A tryptophan on a helix, with leucine and valine side chains nearby, is the most distinctive residue of this site on a type II toxin-antitoxin system HicB family antitoxin from a Chloroflexota bacterium. The binder was a 126-residue nanobody. Every structure and binding effect described here was computed, and none was measured in a laboratory.

Target sequence, possibly one domain of the protein: MNPQHYSMLIQWDDEDNIYIVSIPELKLKTHGKTYDEAVKNALEVIELWLEVATSDGRPIPPPQKYVA

Starting nanobody: QVQLVESGGGLVQAGGSLRLSCAVSGRTSLIFPHGWFRQAPGKEREFVATIIGAIDYALYADSVKGRFTISRDTAKNMVFLQMNSLKIEDTALYYCAVSKNGGYIDLSEVSRYDYWGQGTQVTVSS

The two are predicted to dock like this:
């Protein structure tokens, strides 16, 4: 599973002054102080999630595909 | 800003149990990794446990695995450390910490945590 194929929604959070990244296929959220950090952290959390899911035998949802 | 307040420390006999609590301010703080560290006199601060709420996963130091359980209550914005089968060597000042910066690598390292509480003393007697 390629972590870079999962969807990301990046939104600004005024309360903590950070970007929140939502990854809908996996129902994950993470964060970063910049767009670059937010994407880097999102890829890290996806990789960690996939490792844990594989070890625990959890089903792994596939990435959503772009539909024109 | 993140503020952390520990409670629940005290004196307990070996083999006993204690539950430490960490009150966390801020609603998005629950997406950050939260950890417990401890420091015995004359020693460096050492990793105990971290919860990665984003993926519902916990990491433990080998010395506490099977005896300690880290958890959280999202409604109360609290993180807990349930300590069972306590040993004399568990005696230390226990700190709650949050990693608000960076990612998810090396979360057992003290340098990964940006905000710290003042600590709560746990003393285990024979």
């Amino acid at each position: 599973m390629n972590p870079q194929h999962y969807s990301m929604l990046i939104q600004w959070d005024d309360e903590d002054n950070i970007y929140i990244v939502s990854i809908p296929e996996l129902k994950l959220k993470t964060h970063g102080k910049t767009y670059d950090e937010a994407v880097k952290n999102a890829l890290e959390v996806i990789e960690l999630w996939l490792e844990v899911a594989t070890s625990d035998g959890r089903p792994i949802p596939p990435p959503q595909k772009y539909v024109a | 800003q993140v503020q952390l307040v520990e409670s629940g420390g005290g004196l307990v006999q070996a083999g006993g149990s204690l539950r430490l609590s960490c009150a966390v301010s801020g609603r998005t703080s629950l997406i950050f990794p939260h950890g417990w560290f401890r420091q015995a006199p004359g020693k460096e601060r050492e990793f105990v446990a971290t919860i990665i709420g984003a993926i519902d996963y916990a990491l433990y130091a080998d010395s506490v695995k099977g005896r300690f359980t880290i958890s959280r209550d999202t409604a109360k914005n609290m993180v807990f450390l349930q300590m069972n089968s306590l040993k004399i060597e568990d005696t230390a000042l226990y700190y709650c910490a949050v990693s608000k910066n960076g990612g998810y690598i090396d979360l057992s390292e003290v340098s990964r945590y940006d905000y710290w509480g003042q600590g709560t003393q746990v003393t285990v007697s024979s």

Numbering runs sequentially along each chain, without an antibody scheme, and all mutations are in the nanobody. At the start, CDR1 reached the target's acidic loop through R27 and lay against target I18 and H31 through F32. In CDR2, I55 sat against target L28, L48 and W49, with Y57 on target V52. CDR3 touched the helix carrying target N41, E44 and V45. Each design was compared with the working design, the best one up to that point.

## Design 1: G103L

G103L, in CDR3, was predicted to be deleterious. The glycine had only grazed target N41 and E44, and with leucine there the nanobody could not be placed with confidence. Glycine needs little room and allows backbone angles that other residues disfavor, so leucine may have crowded the helix or strained the loop.

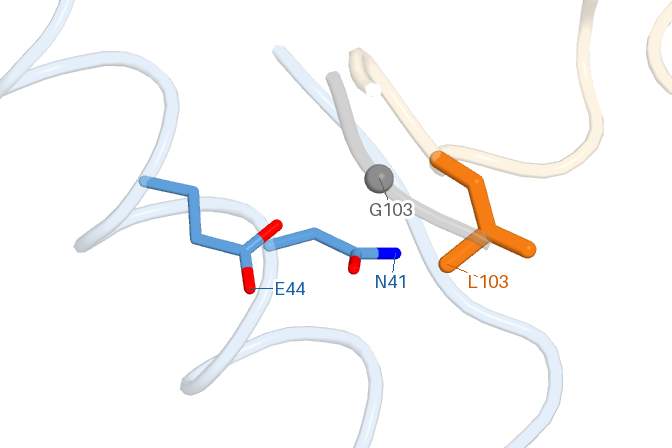
G103L beside target N41 and E44, with the old side chain in gray, the new one in orange and target residues in blue. Dashes in these pictures mark polar contacts in a single prediction; some don't hold up in repeat predictions, and the text doesn't count them.

## Design 2: Y104T, I105R, D106G

With Y104T, I105R and D106G together in CDR3, predicted affinity rose. Y104 had hydrogen-bonded to target T30 and rested against T30, N41 and V45. The smaller threonine kept the backbone hydrogen bond to target E44 and nestled against E44, V45 and L48. R105 still lay against E44, as isoleucine had, but added salt bridges to both E44 and E47. Position 106 had no lasting contact either way.

Elsewhere, binder I31 gained contact with target T30, Y57 reached target L48, and N101 moved its hydrogen bond from target K33 to N41. Arginine suits two glutamates a helical turn apart, though no one mutation can take the credit. All three entered the working design.

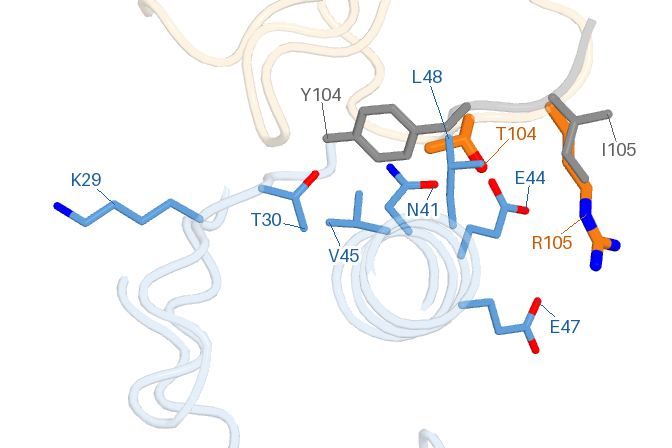
Y104T and I105R with target T30, N41, E44, V45, E47 and L48.

## Design 3: L107K

The CDR3 mutation L107K was predicted to be deleterious. Neither leucine nor lysine held a contact with the target, but binder R105 lost its salt bridge to target E47. The leucine may help support the loop's shape, an indirect role that lysine would fill poorly. L107 stayed.

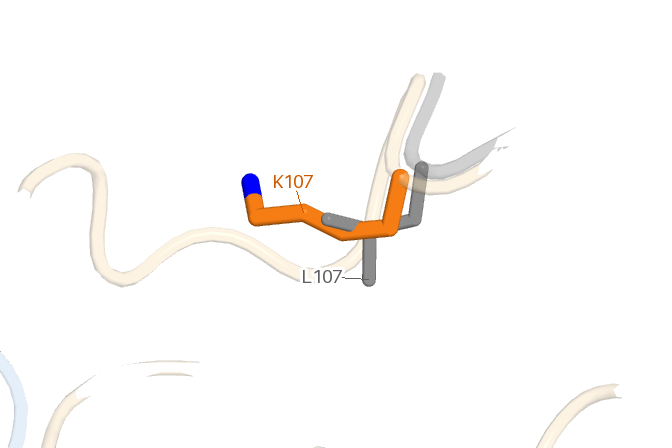
L107K, with no target residue close enough to draw.

## Design 4: R112Q

R112Q, farther along CDR3, was predicted to be beneficial. Neither side chain engaged the target, and two hydrogen bonds disappeared, from binder N101 to target N41 and from the G102 backbone to target H31. The contacts do not explain the gain. Q112 joined the working design.

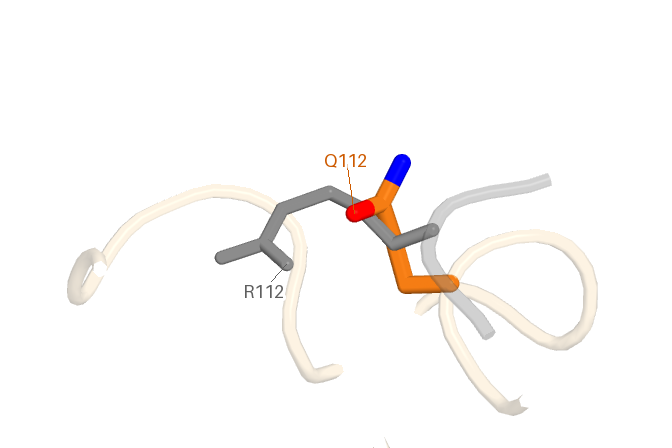
R112Q, with no target residue near enough to be shown.

## Design 5: G53V, T104V, L107K

When G53V in CDR2 was combined with T104V and L107K, predicted affinity fell sharply. Positions 53 and 107 stayed clear of the target. Valine, nearly the same shape as threonine, reproduced the contacts of position 104 with target E44, V45 and L48.

Binder F32 gained packing against target D16 and I18, and K100 bonded to the D16 backbone, while G103 lost its backbone hydrogen bond to target N41. These shifts hardly explain so large a fall. Since L107K had already been unfavorable alone, neither valine could be singled out. None was kept.

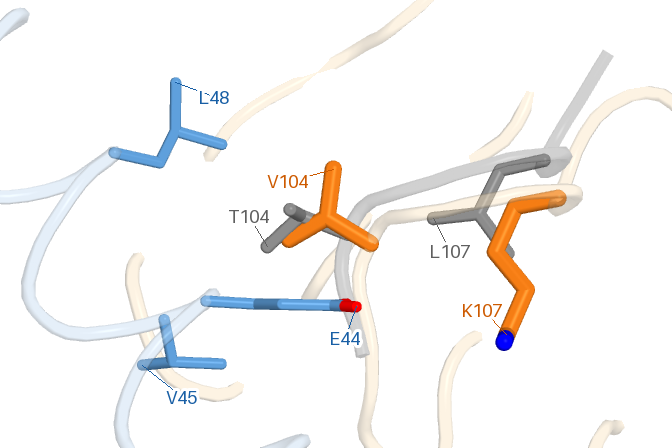
T104V and L107K, with target E44, V45 and L48.

## Design 6: L107K

L107K alone, now on the background containing Q112, was predicted to be strongly deleterious. Position 107 again stayed off the target. Binder F32 picked up target I18 and N101 regained its hydrogen bond to target N41, so the contacts offer no explanation. The result fits a structural role for L107 and means this mutation could have accounted for the fall in design 5.

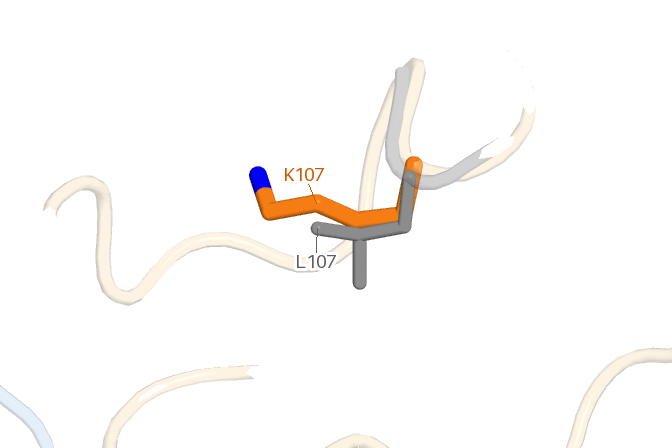
L107K, without any target residue in drawing range.

## Design 7: N101S

Predicted affinity fell with N101S in CDR3. The asparagine had brushed target H31 and N41, whereas the shorter serine only brushed H31. Binder G102 gained a backbone hydrogen bond to target H31, and binder I31 lost contact with target K29. The lost reach may have mattered, but such marginal contacts make that uncertain. N101 was retained.

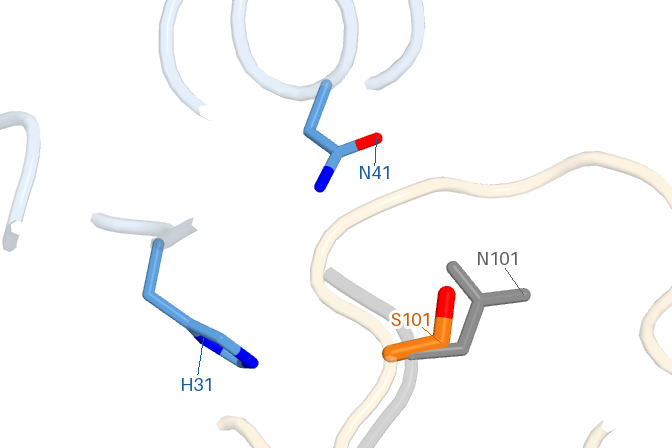
N101S near target H31 and N41.

## Design 8: F32L

F32L, in CDR1, was predicted to be neutral. Leucine lay against target H31 just as phenylalanine had, and binder R105 gained a backbone hydrogen bond to target E44. An aromatic ring was apparently unnecessary beside this histidine. The working design did not change.

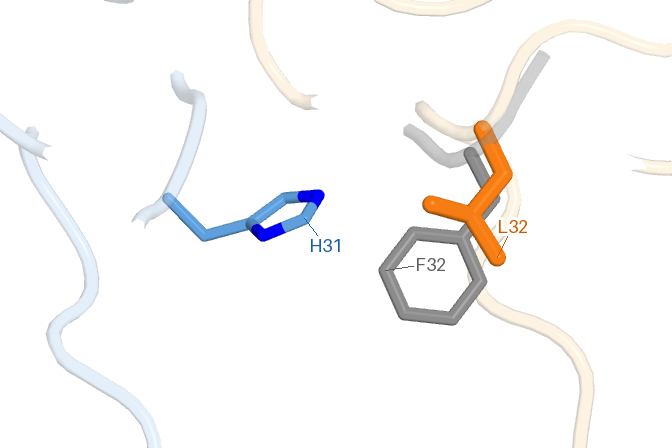
F32L next to target H31.

## Design 9: R27K, A54Y, I55Y

R27K in CDR1, with A54Y and I55Y in CDR2, brought a large fall in predicted affinity. Binder R27 had rested against target E15 and formed a salt bridge with D16, while lysine made only a salt bridge with E15. A54 had touched target V45, but its tyrosine replacement lay against target K29. Y55 contacted target K27 and L28, giving up the isoleucine's hold on L48 and W49.

Although binder L59 reached target L48, both tyrosines had left the helix's hydrophobic face. They were plausibly too bulky for it, though the three effects cannot be separated. The set was dropped.

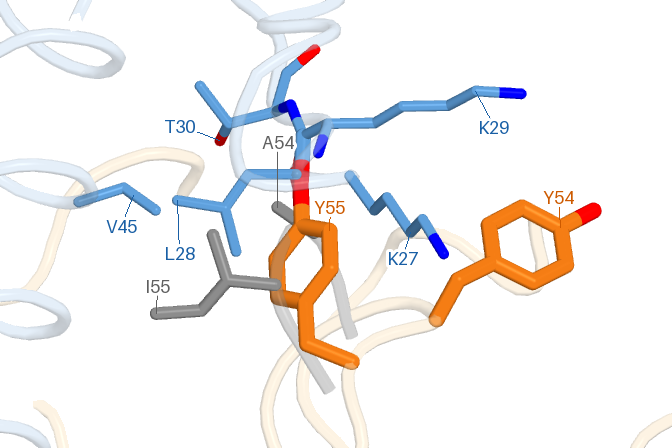
I55Y and A54Y with target K27, L28, K29, T30 and V45, the old binder laid onto the new pose.

## Design 10: R27K, I31D, I55K

The combination of R27K, I31D and I55K was predicted to be strongly deleterious, and it produced no reliable binding pose. Previously, binder I31 had lain along target K29, T30 and H31, and I55 against target L28, L48 and W49. Burying charges in such places is usually costly because they must shed water. That is a plausible cause, although R27K also changed the contact with the acidic loop's E15 and D16. None was carried forward.

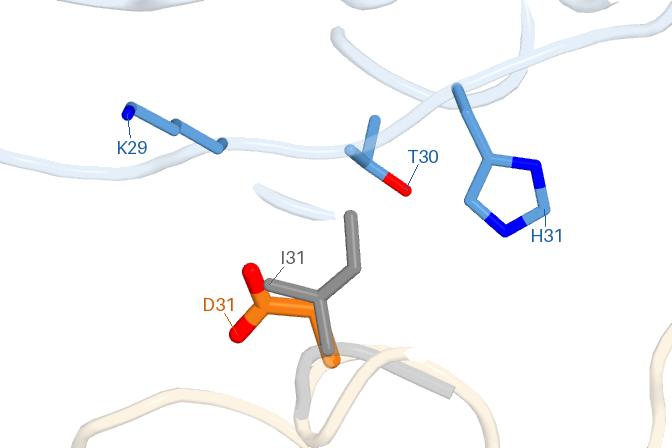
I31D with target K29, T30 and H31, the variant laid onto the earlier design's pose.

## Design 11: S29R, F32N, L107K

S29R and F32N in CDR1, together with L107K, lowered predicted affinity. Binder S29 had made no lasting contact, but arginine formed salt bridges with target D13, E15 and D16. N32 lost the phenylalanine's contact with target H31, and K107 remained off the interface.

CDR1 appeared to shift: binder L30 settled against target D16, I18 and H31, while R27 lost its packing on target E15 and I31 left target K29 and T30. The new salt bridges did not carry the set, but with L107K present, neither CDR1 mutation could be judged. The working design stood.

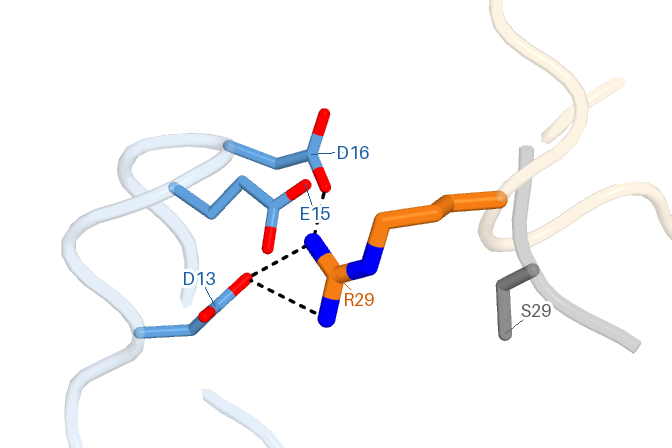
S29R with target D13, E15 and D16.

## Design 12: L30S, F32D, G53V

For L30S, F32D and G53V together, the predicted effect was deleterious. Unlike the leucine, binder S30 engaged the target, hydrogen-bonding to D16 and H31 and touching I18. D32 only skimmed target H31, and V53, like the glycine, held no contact.

Binder R27, N101 and G102 gained interactions, but I31 lost its whole footing on target K29, T30 and H31. That loss may have outweighed the polar gains, though the responsible mutation is unknown. All three were discarded.

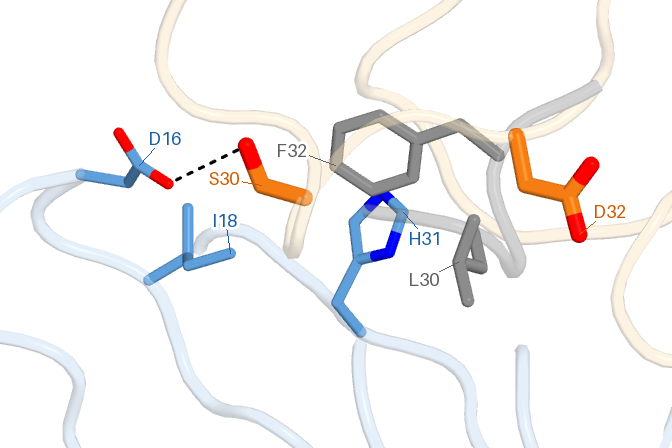
L30S and F32D with target D16, I18 and H31, the old binder laid onto the new pose.

## Design 13: F32N

With F32N on its own, predicted affinity rose. Asparagine replaced the phenylalanine's packing on target H31 with a hydrogen bond to it, while binder K100 lost a backbone hydrogen bond to the same residue.

Histidine can donate or accept a hydrogen bond, so a neutral amide may suit it better than phenylalanine or leucine. The bond evidently depended on context, since neither N32 in design 11 nor D32 in design 12 formed it amid other mutations. N32 entered the working design.

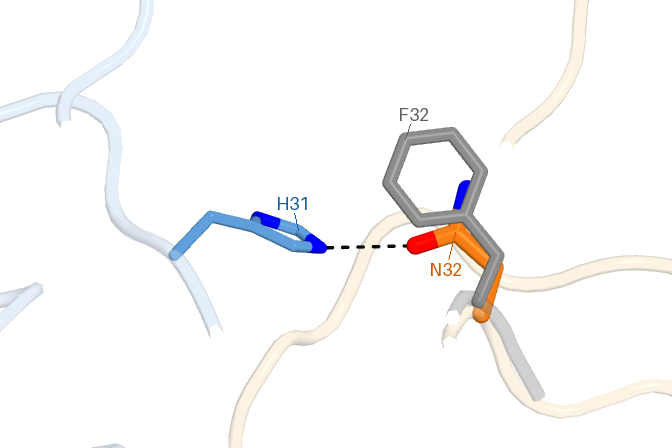
F32N beside target H31.

## Design 14: Y57G

Y57G, in CDR2, was predicted to be highly deleterious. The tyrosine had covered target V52, and glycine left nothing in its place. Binder I55 also slipped, gaining target V45 but losing L28. The ring probably both buried hydrophobic surface and helped position its neighbor, and glycine may have loosened the loop as well. Y57 stayed.

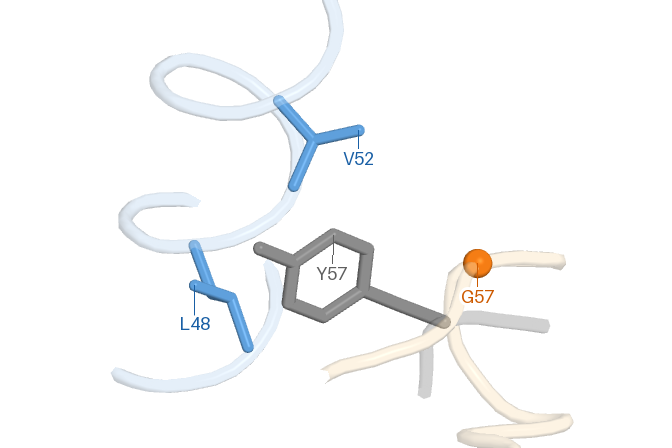
Y57G with target L48 and V52.

## Design 15: G102F

Predicted affinity dropped steeply with G102F in CDR3. The glycine backbone had hydrogen-bonded to target T30, whereas the phenylalanine variant had no dependable pose. A backbone this close to the target's strand probably leaves no room for a ring, echoing the result at G103. The glycine was kept.

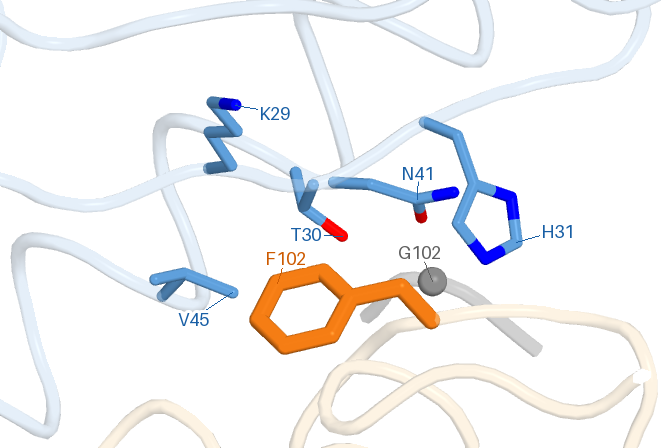
G102F with target K29, T30, H31, N41 and V45, the variant laid onto the earlier design's pose.

## Design 16: I31L, I52M, A54K

I31L in CDR1, with I52M and A54K in CDR2, was predicted to be deleterious. Binder residue 31 moved from target T30 and H31 to L28, K29 and V45. Methionine at 52 only grazed target L48, like the isoleucine. K54 lay against target L28, where alanine had touched V45.

Binder K100 regained its backbone bond to target H31, but N32 lost its bond there and I55 left target L28. R105 lost target E47 and came near the like charge of K40. This suggests a less favorable seating of all three loops, with no single mutation isolated. The set was rejected.

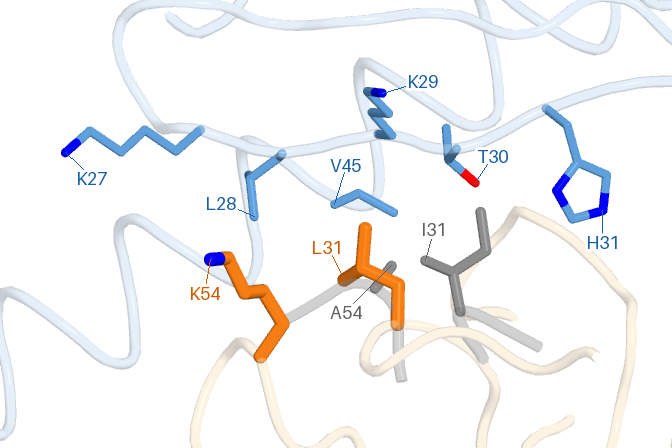
I31L and A54K with target L28, K29, T30, H31 and V45.

## The resulting nanobody

Design 13 was the best overall, carrying F32N, Y104T, I105R, D106G and R112Q. Its predicted affinity was far above that of the start, and its interface was modelled with confidence.

Final sequence: QVQLVESGGGLVQAGGSLRLSCAVSGRTSLINPHGWFRQAPGKEREFVATIIGAIDYALYADSVKGRFTISRDTAKNMVFLQMNSLKIEDTALYYCAVSKNGGTRGLSEVSQYDYWGQGTQVTVSS

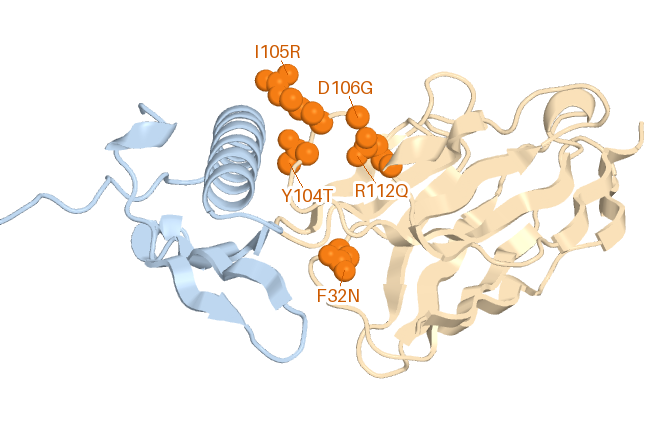
The whole final complex, with the target in pale blue, the binder in pale orange and side chains that differ from the start as orange spheres.

## What this target wants

On the hydrophobic face, the predictions favor compact nonpolar residues, with binder A54 against target V45 and I55 against L28, L48 and W49, plus a large side chain such as Y57 over V52. Along the strand, they favor binder I31 on target T30 and H31, with a neutral hydrogen-bonding partner for H31 at position 32.

The best model met the acidic patches with arginines, R27 at target E15 and D16 and R105 at E44 and E47. It placed a small branched residue, T104, against target V45 and L48. Glycines at 102 and 103 let the backbone bond to target T30 and N41.

The predictions argue against bulk at those glycines, removing the side chain at 57, shortening N101 to serine and putting lysine at 107. Less certainly, they disfavor charged or bulky replacements at 31, 54 and 55. They also favor keeping L107 and Q112, which mattered without any lasting contact with the target.